# Antibody Fv designs against a large polyvalent protein associated domain

The target is a large polyvalent protein associated domain-containing protein from Eubacteriales, possibly a single domain of it.

Target sequence: MMDFMKACDLARNIFVKRDYKDGLCEIFDSGDRWIFFGRIFEEGVVEYGNCPVTVDKETGQCEDFPISDIQNYDLYYESKPIKVPSEYVIKD

Starting Fv, numbered sequentially along each chain: VH: EVKLEESGGGLVQAGGSMKLSCVASGFTFSEHSINWVRQSPEKGLEWVAEIKSKAEGSATHYAESVKGRFSISRDDSRSTVYLQMNNLRAEDTGIYYCTRAKAWFLNDAAYWGQGTSVTVSS VL: DIVLTQSPASLAVSPGQRATISCRPSESLKEDEINYLNWFQQKPGQPPKLLIYAASNLKSGVPARFTGSGSGTDFSLNIHPMEEDDIAMYFCQQYLQSPITFGGGTKLEIK

Folding the sequences together gives this model.
């Protein structure tokens, strides 16, 4: 079983490696996975929807979750939002 | 649980002023834009104003019908959005809702408050 | 701004029959296989309640007699069979671009 705070660390580290802002801007609970959204660095880059990542609640497996895929769109839209823990909120 | 709660409505004479509040809870307020949408029998649902997230510089946008008379602002420390309404007209009468999208990158009205009633008498 | 032309303004339907409400945007709402259109139901004294998102996806907890269809610039909401609980105002809303805009609404009644 994957700990939620550890899942936040995994997603945050993935986003940092992608040169996104350090932290998380949204989290959803889809049932078997958490869905994490990051925010791209704003240096004139207009990126439509940062590519979110999922963390499997059982295995901790991380996968990309492109929202342009209609099935992924439906999944997160039905998912329950989770308040981002204060230590993972993006600081500007 | 995402919650939005409007307050500050009531009766006001034409030409008067009123300030509405929208208190938010259950989410990271600074990452989200907030909209005001009003409803009247004559015009139905009408978007009024938007304030972008703090992350996006809290930029403001207004419907043409309220530009120059209404001012939207936010206080992220109180998770609150305000709508200052000046020089009110009879056509501003309606129920005022604050709304939030499902996710920060969307524009939908996924979450609604219960609304606050504004009546502008002539 | 994207204008949503909703018709009819008022509709009376016998119980058990089909109600059909049209929403026609001034520009296409389709991007990357997603149609950015919502349908709302509103009963007196309540805020709008989301029924259908992305034109055709039924929000969980909404009865299966509600069906959304269409794409691009032509959308419809169907209710079949019509029940007394469905007496309400119905609105479409686009969320492809800012500002968000709404259709003029359709009052649905029992005939």

None of these antibodies has been made or assayed, so every structure and binding effect here is a prediction.

## Heavy-chain loops and the strand at target E26

The first design makes the change H32Y in heavy-chain CDR-H1, where the histidine rests against target E26 and hydrogen-bonds to it. Predicted affinity falls, and the starting Fv remains the current lead. The complex cannot be modelled reliably, so the cause is uncertain, but the longer tyrosine may not fit where histidine reaches the carboxylate.

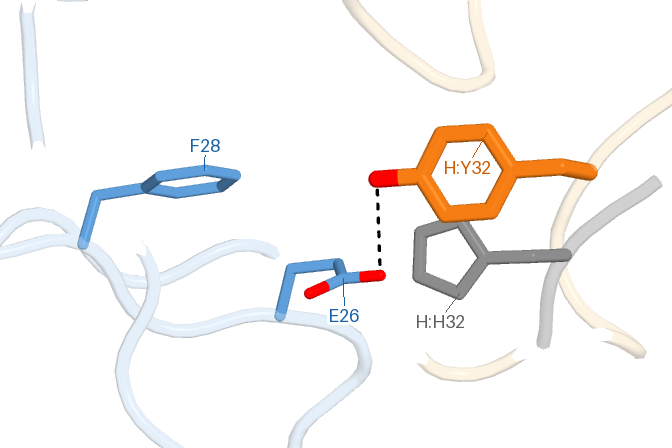
Heavy-chain H32Y with target E26 and F28, showing the old side chain in gray, the new one in orange and target residues in blue. Throughout, dashed lines are the polar contacts of just the one model drawn; the discussion ignores those that don't recur across predictions.

The next design combines heavy-chain E31Q and A103S with light-chain N57R. Heavy-chain E31 contacts target C25 and forms a salt bridge with target R39, while A103, in CDR-H3, only grazes target E26, F28 and Y76. Light-chain N57, in CDR-L2, hydrogen-bonds to target D74. Computed binding goes up, and all three changes enter the current lead.

Heavy-chain S103 now lies against target F28 and Y76 and hydrogen-bonds to Y76, and light-chain R57 forms a salt bridge with target D74. These gains plausibly outweigh the salt bridges lost at heavy-chain positions 31 and 100, though no change can be credited individually.

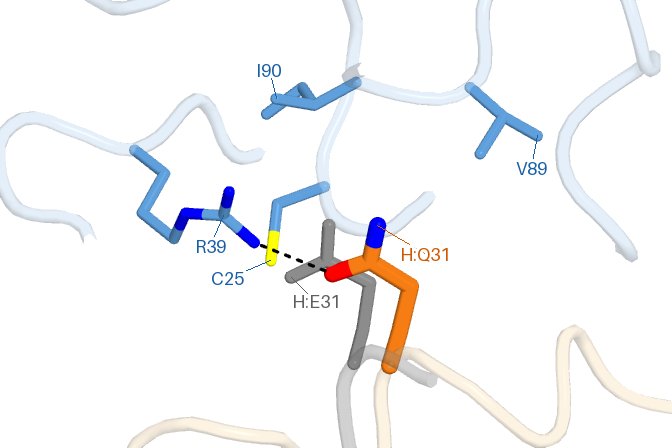
Heavy-chain E31Q with target C25, R39, V89 and I90.

Heavy-chain S103I is then tried with light-chain E33T and R57S. These replace the serine bonded to target Y76, a CDR-L1 glutamate that brushes target S68 and I70, and the arginine paired with target D74. Predicted affinity falls, so the changes are dropped.

Heavy-chain I103 touches target E26, F28, F37 and Y76 but has no hydroxyl to offer. Light-chain T33 bonds to the backbone of target S68, and S57 reaches target D74 with only a neutral hydrogen bond. The added contacts apparently do not repay the lost hydroxyl and charge pair.

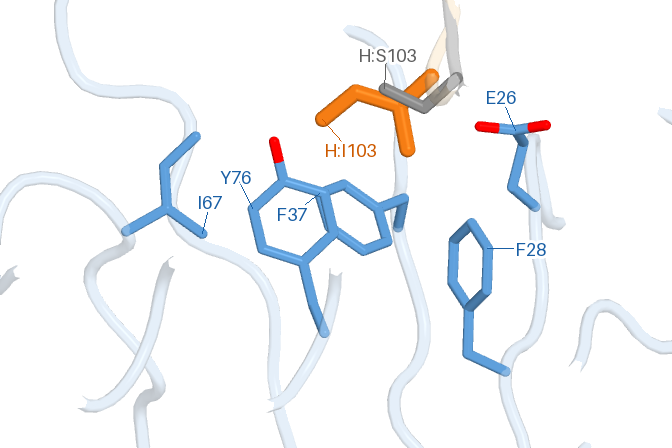
Heavy-chain S103I with target E26, F28, F37, I67 and Y76.

Another design brings together heavy-chain W104N and L106W and light-chain N38W. Heavy-chain W104 lies against target C25 and R39 and bonds through its backbone to target E26, while L106 contacts target Y73, Y76 and Y77. Light-chain N38 just reaches target Y77. Computed binding goes down sharply, and the current lead stands. No dependable model of the complex emerges, although two new tryptophans near the target's tyrosines could well cause crowding.

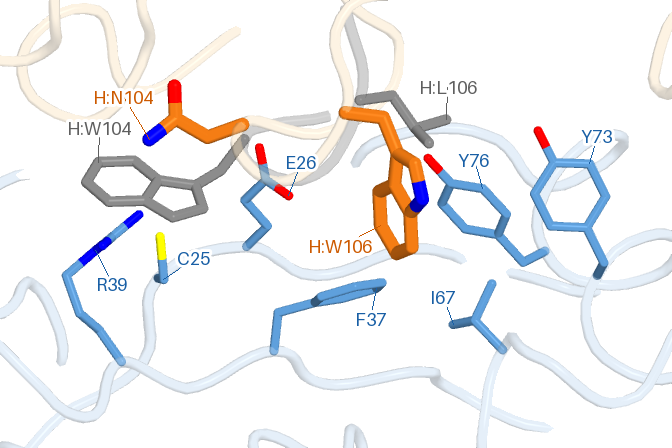
Heavy-chain W104N and L106W with target C25, E26, F37, R39, I67, Y73 and Y76.

## The target helix and the edges of the site

Heavy-chain R100K accompanies light-chain R57H and S60A. Heavy-chain R100 has only slight contact with target E26. On the light chain, R57 pairs with target D74, and S60 bonds to target E78 through both backbone and side chain. Predicted affinity falls, leaving the current lead in place.

Heavy-chain K100 makes no lasting contact. Light-chain H57 touches target I70 and hydrogen-bonds to D74 without a salt bridge, and A60 keeps only its backbone bond. Weaker pairing with the helix's acidic residues is a likely cost.

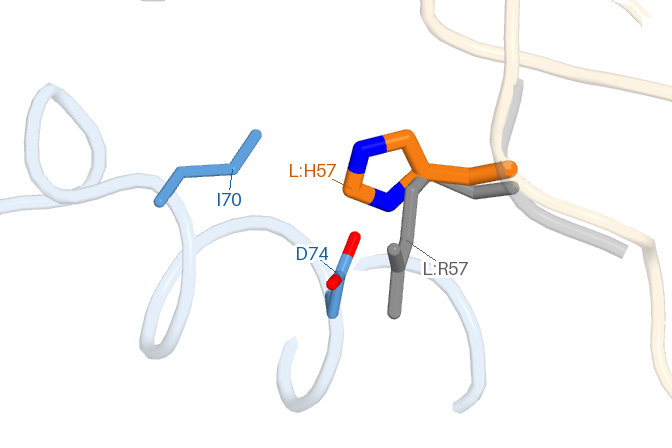
Light-chain R57H with target I70 and D74.

The following design has four heavy-chain changes: A55V, K102L, F105W and Y111F. A55 skims the target around R39, and Y111 skims target P81. K102 runs along target F28, Y76 and Y77 and bonds to the backbone of Y77 and S79, while F105 contacts target F37, E47 and N50. Computed binding goes down, and none of the four is kept.

Heavy-chain V55 meets target R39, W105 meets target F37 and I67, and F111 stays peripheral. L102 preserves the aromatic contacts but loses the hydrogen bonds. That may be the main cost, since lysine offers both a nonpolar stem for the rings and an amine for backbone carbonyls at the helix end.

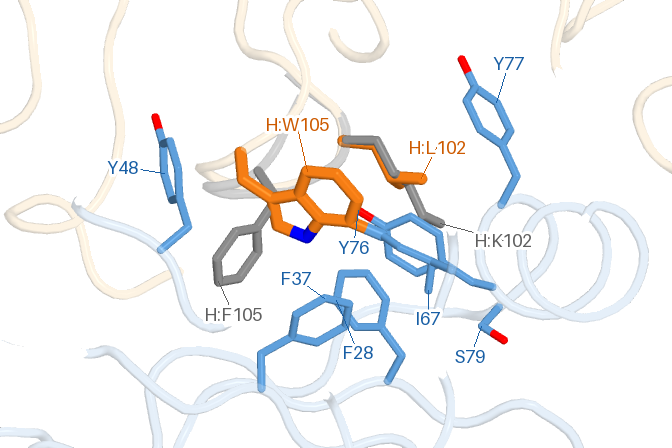
Heavy-chain K102L and F105W with target F28, F37, Y48, I67, Y76, Y77 and S79.

Light-chain K59P alone replaces the CDR-L2 lysine that forms a salt bridge with target E78. Predicted affinity falls steeply, and the lysine stays. The proline hardly reaches target E78. Besides removing the charge, it restricts the backbone and may strain the loop carrying light-chain R57 and S60.

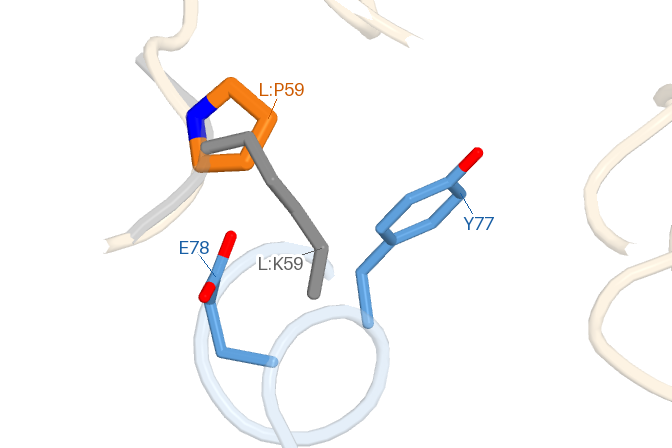
Light-chain K59P with target Y77 and E78.

Heavy-chain T28Q is also tried alone, at a CDR-H1 position that lightly touches target K83, V84 and V89. Computed binding goes down, so the current lead keeps its threonine. The glutamine touches the same residues just as lightly. Elsewhere, heavy-chain H32, K102 and D108 lose close contact with target E26, F28 and Y77, respectively, while other contacts form. This suggests a small shift in pose, but the local contacts do not explain the result.

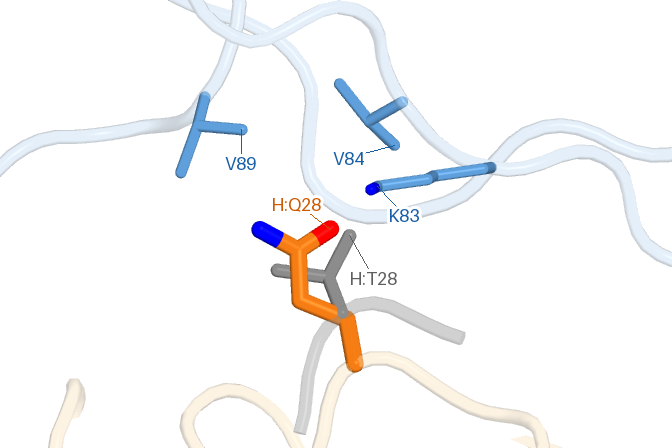
Heavy-chain T28Q with target K83, V84 and V89.

## CDR-H3 between the strands and the helix

Heavy-chain S103T and L106F are combined with light-chain I34M and S60T. Heavy-chain S103 bonds to target Y76, and L106 sits among target Y73, Y76 and Y77. Light-chain I34 contacts target I70 and Y73, and S60 bonds to target E78. Predicted affinity falls by a wide margin, and the design is set aside. Its placement on the target is too uncertain to interpret. Each replacement is larger or longer, so together they may overfill a close-fitting surface.

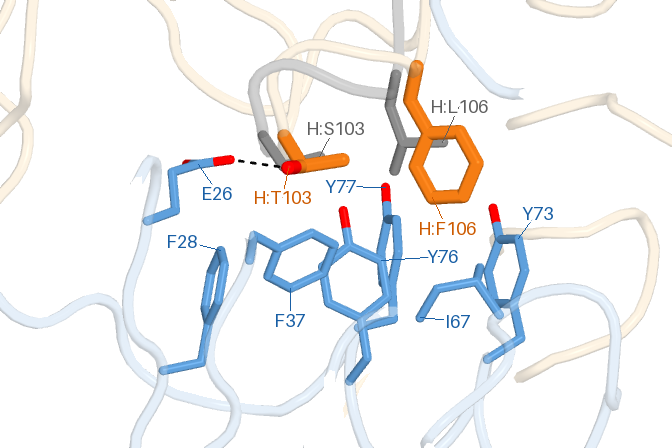
Heavy-chain S103T and L106F with target E26, F28, F37, I67, Y73, Y76 and Y77.

Next come heavy-chain L106S and A110K with light-chain S56T and S98G. Heavy-chain L106 contacts the same target tyrosines, and A110 grazes target Y77. Neither light-chain serine has a persistent target contact. Computed binding goes up, making this the current lead.

Heavy-chain S106 only brushes target Y76, but K110 lies against target Y77 and bonds to its backbone. Heavy-chain K102 gains hydrogen bonds to the backbone of target Y76 and to S79. The new light-chain residues remain out of contact. A smaller residue at 106 may let CDR-H3 settle, with both lysines engaging the helix end. Light-chain K59 loses its salt bridge to target E78 despite the overall gain, suggesting that K59P costs more than just that bridge.

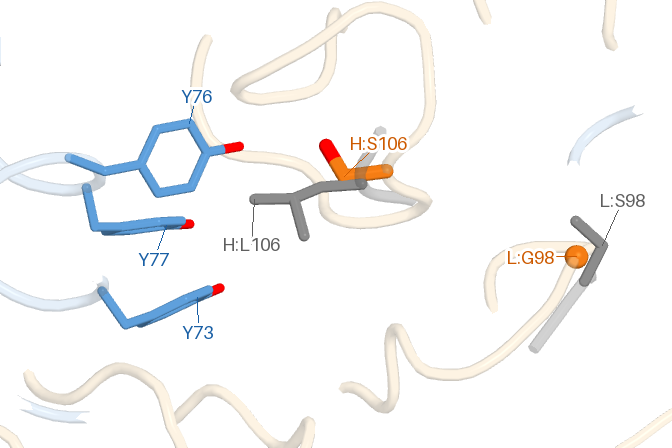
Heavy-chain L106S and light-chain S98G with target Y73, Y76 and Y77.

Heavy-chain W104E stands alone in the next design. The tryptophan covers target C25, E26 and R39 and makes a backbone hydrogen bond to E26. Predicted affinity rises, and the glutamate joins the current lead.

The backbone bond survives without the ring. Heavy-chain S103 regains contact with target F28, and F105 exchanges target Y48 for C25. Removing bulk may help these neighbors seat. Target R39 is nearby, but no salt bridge to the glutamate appears. The result also suggests that losing tryptophan is not enough to explain the earlier design containing W104N.

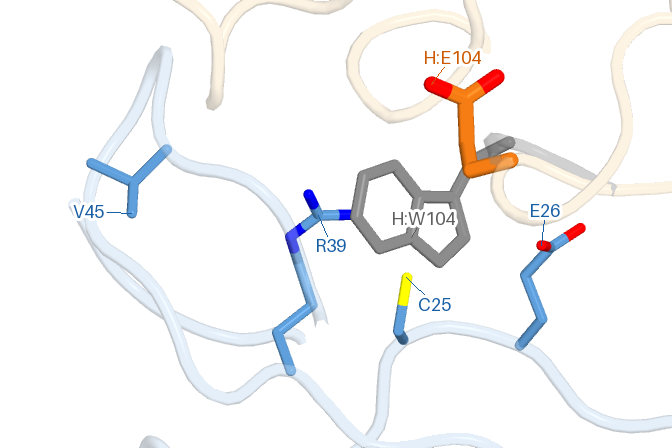
Heavy-chain W104E with target C25, E26, R39 and V45.

## The loop at target K83 and the contacts around Y77

Heavy-chain T28Q returns, together with heavy-chain A101P and light-chain Q97K and I100V. Heavy-chain T28 now just grazes target K83, and the other three residues, in CDR-H3 and CDR-L3, have no stable target contact. Computed binding goes up, and all four changes are carried forward.

Heavy-chain Q28 rests against target K83 and hydrogen-bonds to the backbone of V84. The other replacements stay out of contact, though P101 might stiffen CDR-H3. Because T28Q alone lowers predicted affinity in an earlier lead, either its value depends on the surrounding sequence or its companions supply the gain.

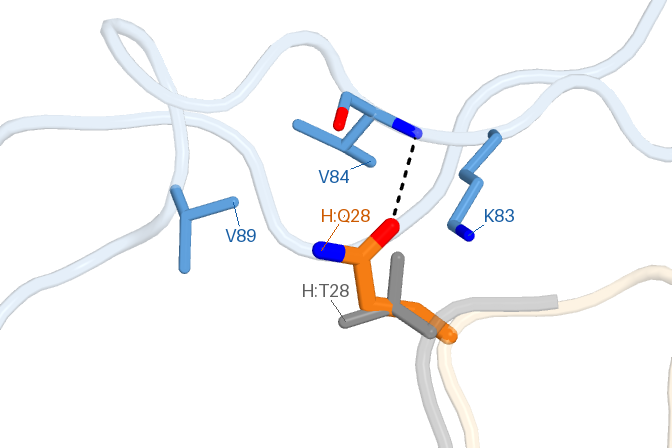
Heavy-chain T28Q with target K83, V84 and V89.

Heavy-chain Q28L and D108G are tried with light-chain Y53W and A54R. Heavy-chain Q28 bonds to target V84, and D108 to target Y77. The light-chain framework residue Y53 spans target Y73, D74, Y77 and E78, bonding to D74, while A54 contacts target Y73. Computed binding goes down heavily, and the current lead holds.

Light-chain R54 gains a salt bridge with target D74, and W53 still covers the helix. However, the hydrogen bonds from heavy-chain positions 28 and 108 and light-chain position 53 vanish, as do those from light-chain S60 to target E78. One new charge pair seems unable to offset such widespread losses.

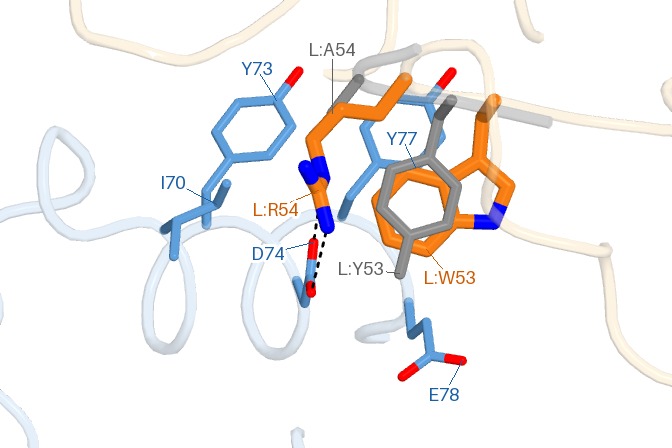
Light-chain Y53W and A54R with target I70, Y73, D74, Y77 and E78.

A further design combines heavy-chain F105L with light-chain N38S and Y53Q. Heavy-chain F105 contacts target C25 and F37. Light-chain N38 now hydrogen-bonds to target Y77, and Y53 lies along the helix. Predicted affinity falls sharply, and the changes are discarded. No trustworthy binding geometry is obtained, but removing aromatic rings from both sides of the site while shortening a hydrogen-bond partner could account for the drop.

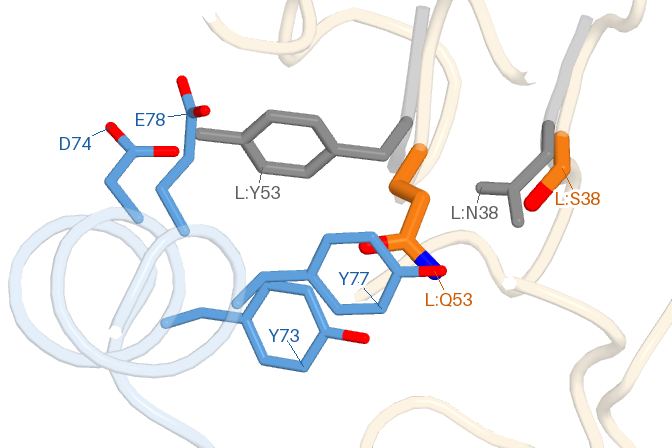
Light-chain Y53Q and N38S, laid onto the earlier design's pose, with target Y73, D74, Y77 and E78.

Heavy-chain S103P is combined with light-chain N38D and Y95I. Heavy-chain S103 bonds to target Y76 and light-chain N38 to target Y77. Light-chain Y95, in CDR-L3, bonds to target Y73 and leans against Y77. Computed binding goes down steeply, so the current lead is unchanged. The complex again cannot be placed reliably. Each change removes or alters a hydrogen-bond partner of a target tyrosine, and proline may also distort CDR-H3.

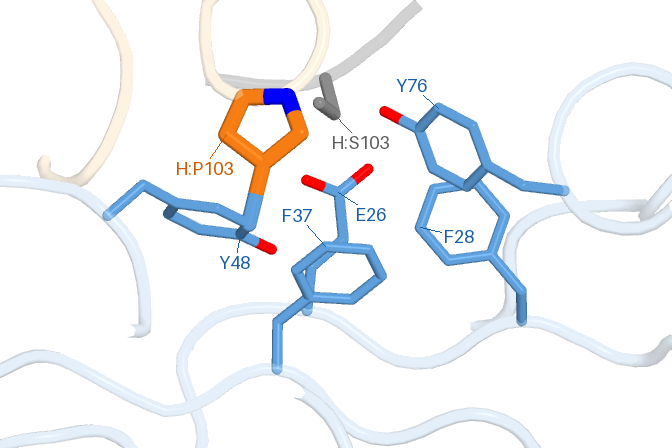
Heavy-chain S103P with target E26, F28, F37, Y48 and Y76.

## The whole interface

The best design overall has far higher predicted affinity than the start and a confidently modelled interface. It carries heavy-chain T28Q, E31Q, A101P, A103S, W104E, L106S and A110K, and light-chain S56T, N57R, Q97K, S98G and I100V.

Final sequence: VH: EVKLEESGGGLVQAGGSMKLSCVASGFQFSQHSINWVRQSPEKGLEWVAEIKSKAEGSATHYAESVKGRFSISRDDSRSTVYLQMNNLRAEDTGIYYCTRPKSEFSNDAKYWGQGTSVTVSS VL: DIVLTQSPASLAVSPGQRATISCRPSESLKEDEINYLNWFQQKPGQPPKLLIYAATRLKSGVPARFTGSGSGTDFSLNIHPMEEDDIAMYFCQQYLKGPVTFGGGTKLEIK

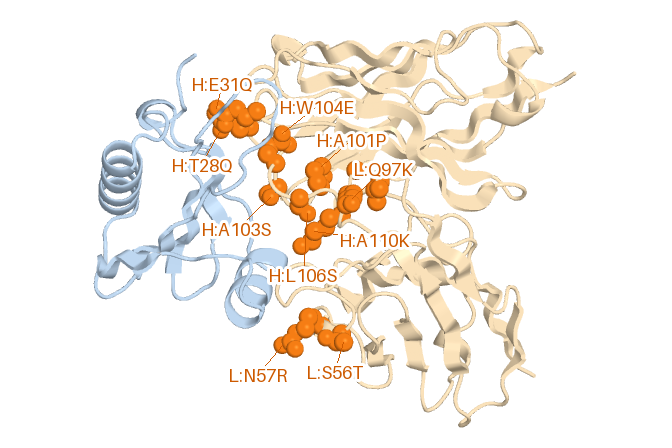
The final complex, with the target in pale blue, the binder in pale orange and side chains that differ from the start as orange spheres.

The predictions favor a binder that both covers and hydrogen-bonds to the target's helical tyrosines. Heavy-chain S103 serves target Y76, heavy-chain D108 and light-chain N38 serve target Y77, and light-chain Y95 serves target Y73. Lysines at heavy-chain 102 and 110 suit the backbone at the helix end. On the light chain, tyrosine at 53 spans the helix, arginine at 57 pairs with target D74, and serine at 60 bonds to target E78. Many of these preferences rest on combined changes.

Along the target's strands, the predictions favor heavy-chain histidine at 32 and glutamate over tryptophan at 104, both beside target E26, with phenylalanine retained at 105 against target C25 and F37. Heavy-chain glutamine at 28 can reach target V84 but is not favored in every background. They disfavor tyrosine at heavy-chain 32, proline at light-chain 59, and combinations that add bulk around the target's tyrosines or trade hydrogen bonds for nonpolar contact.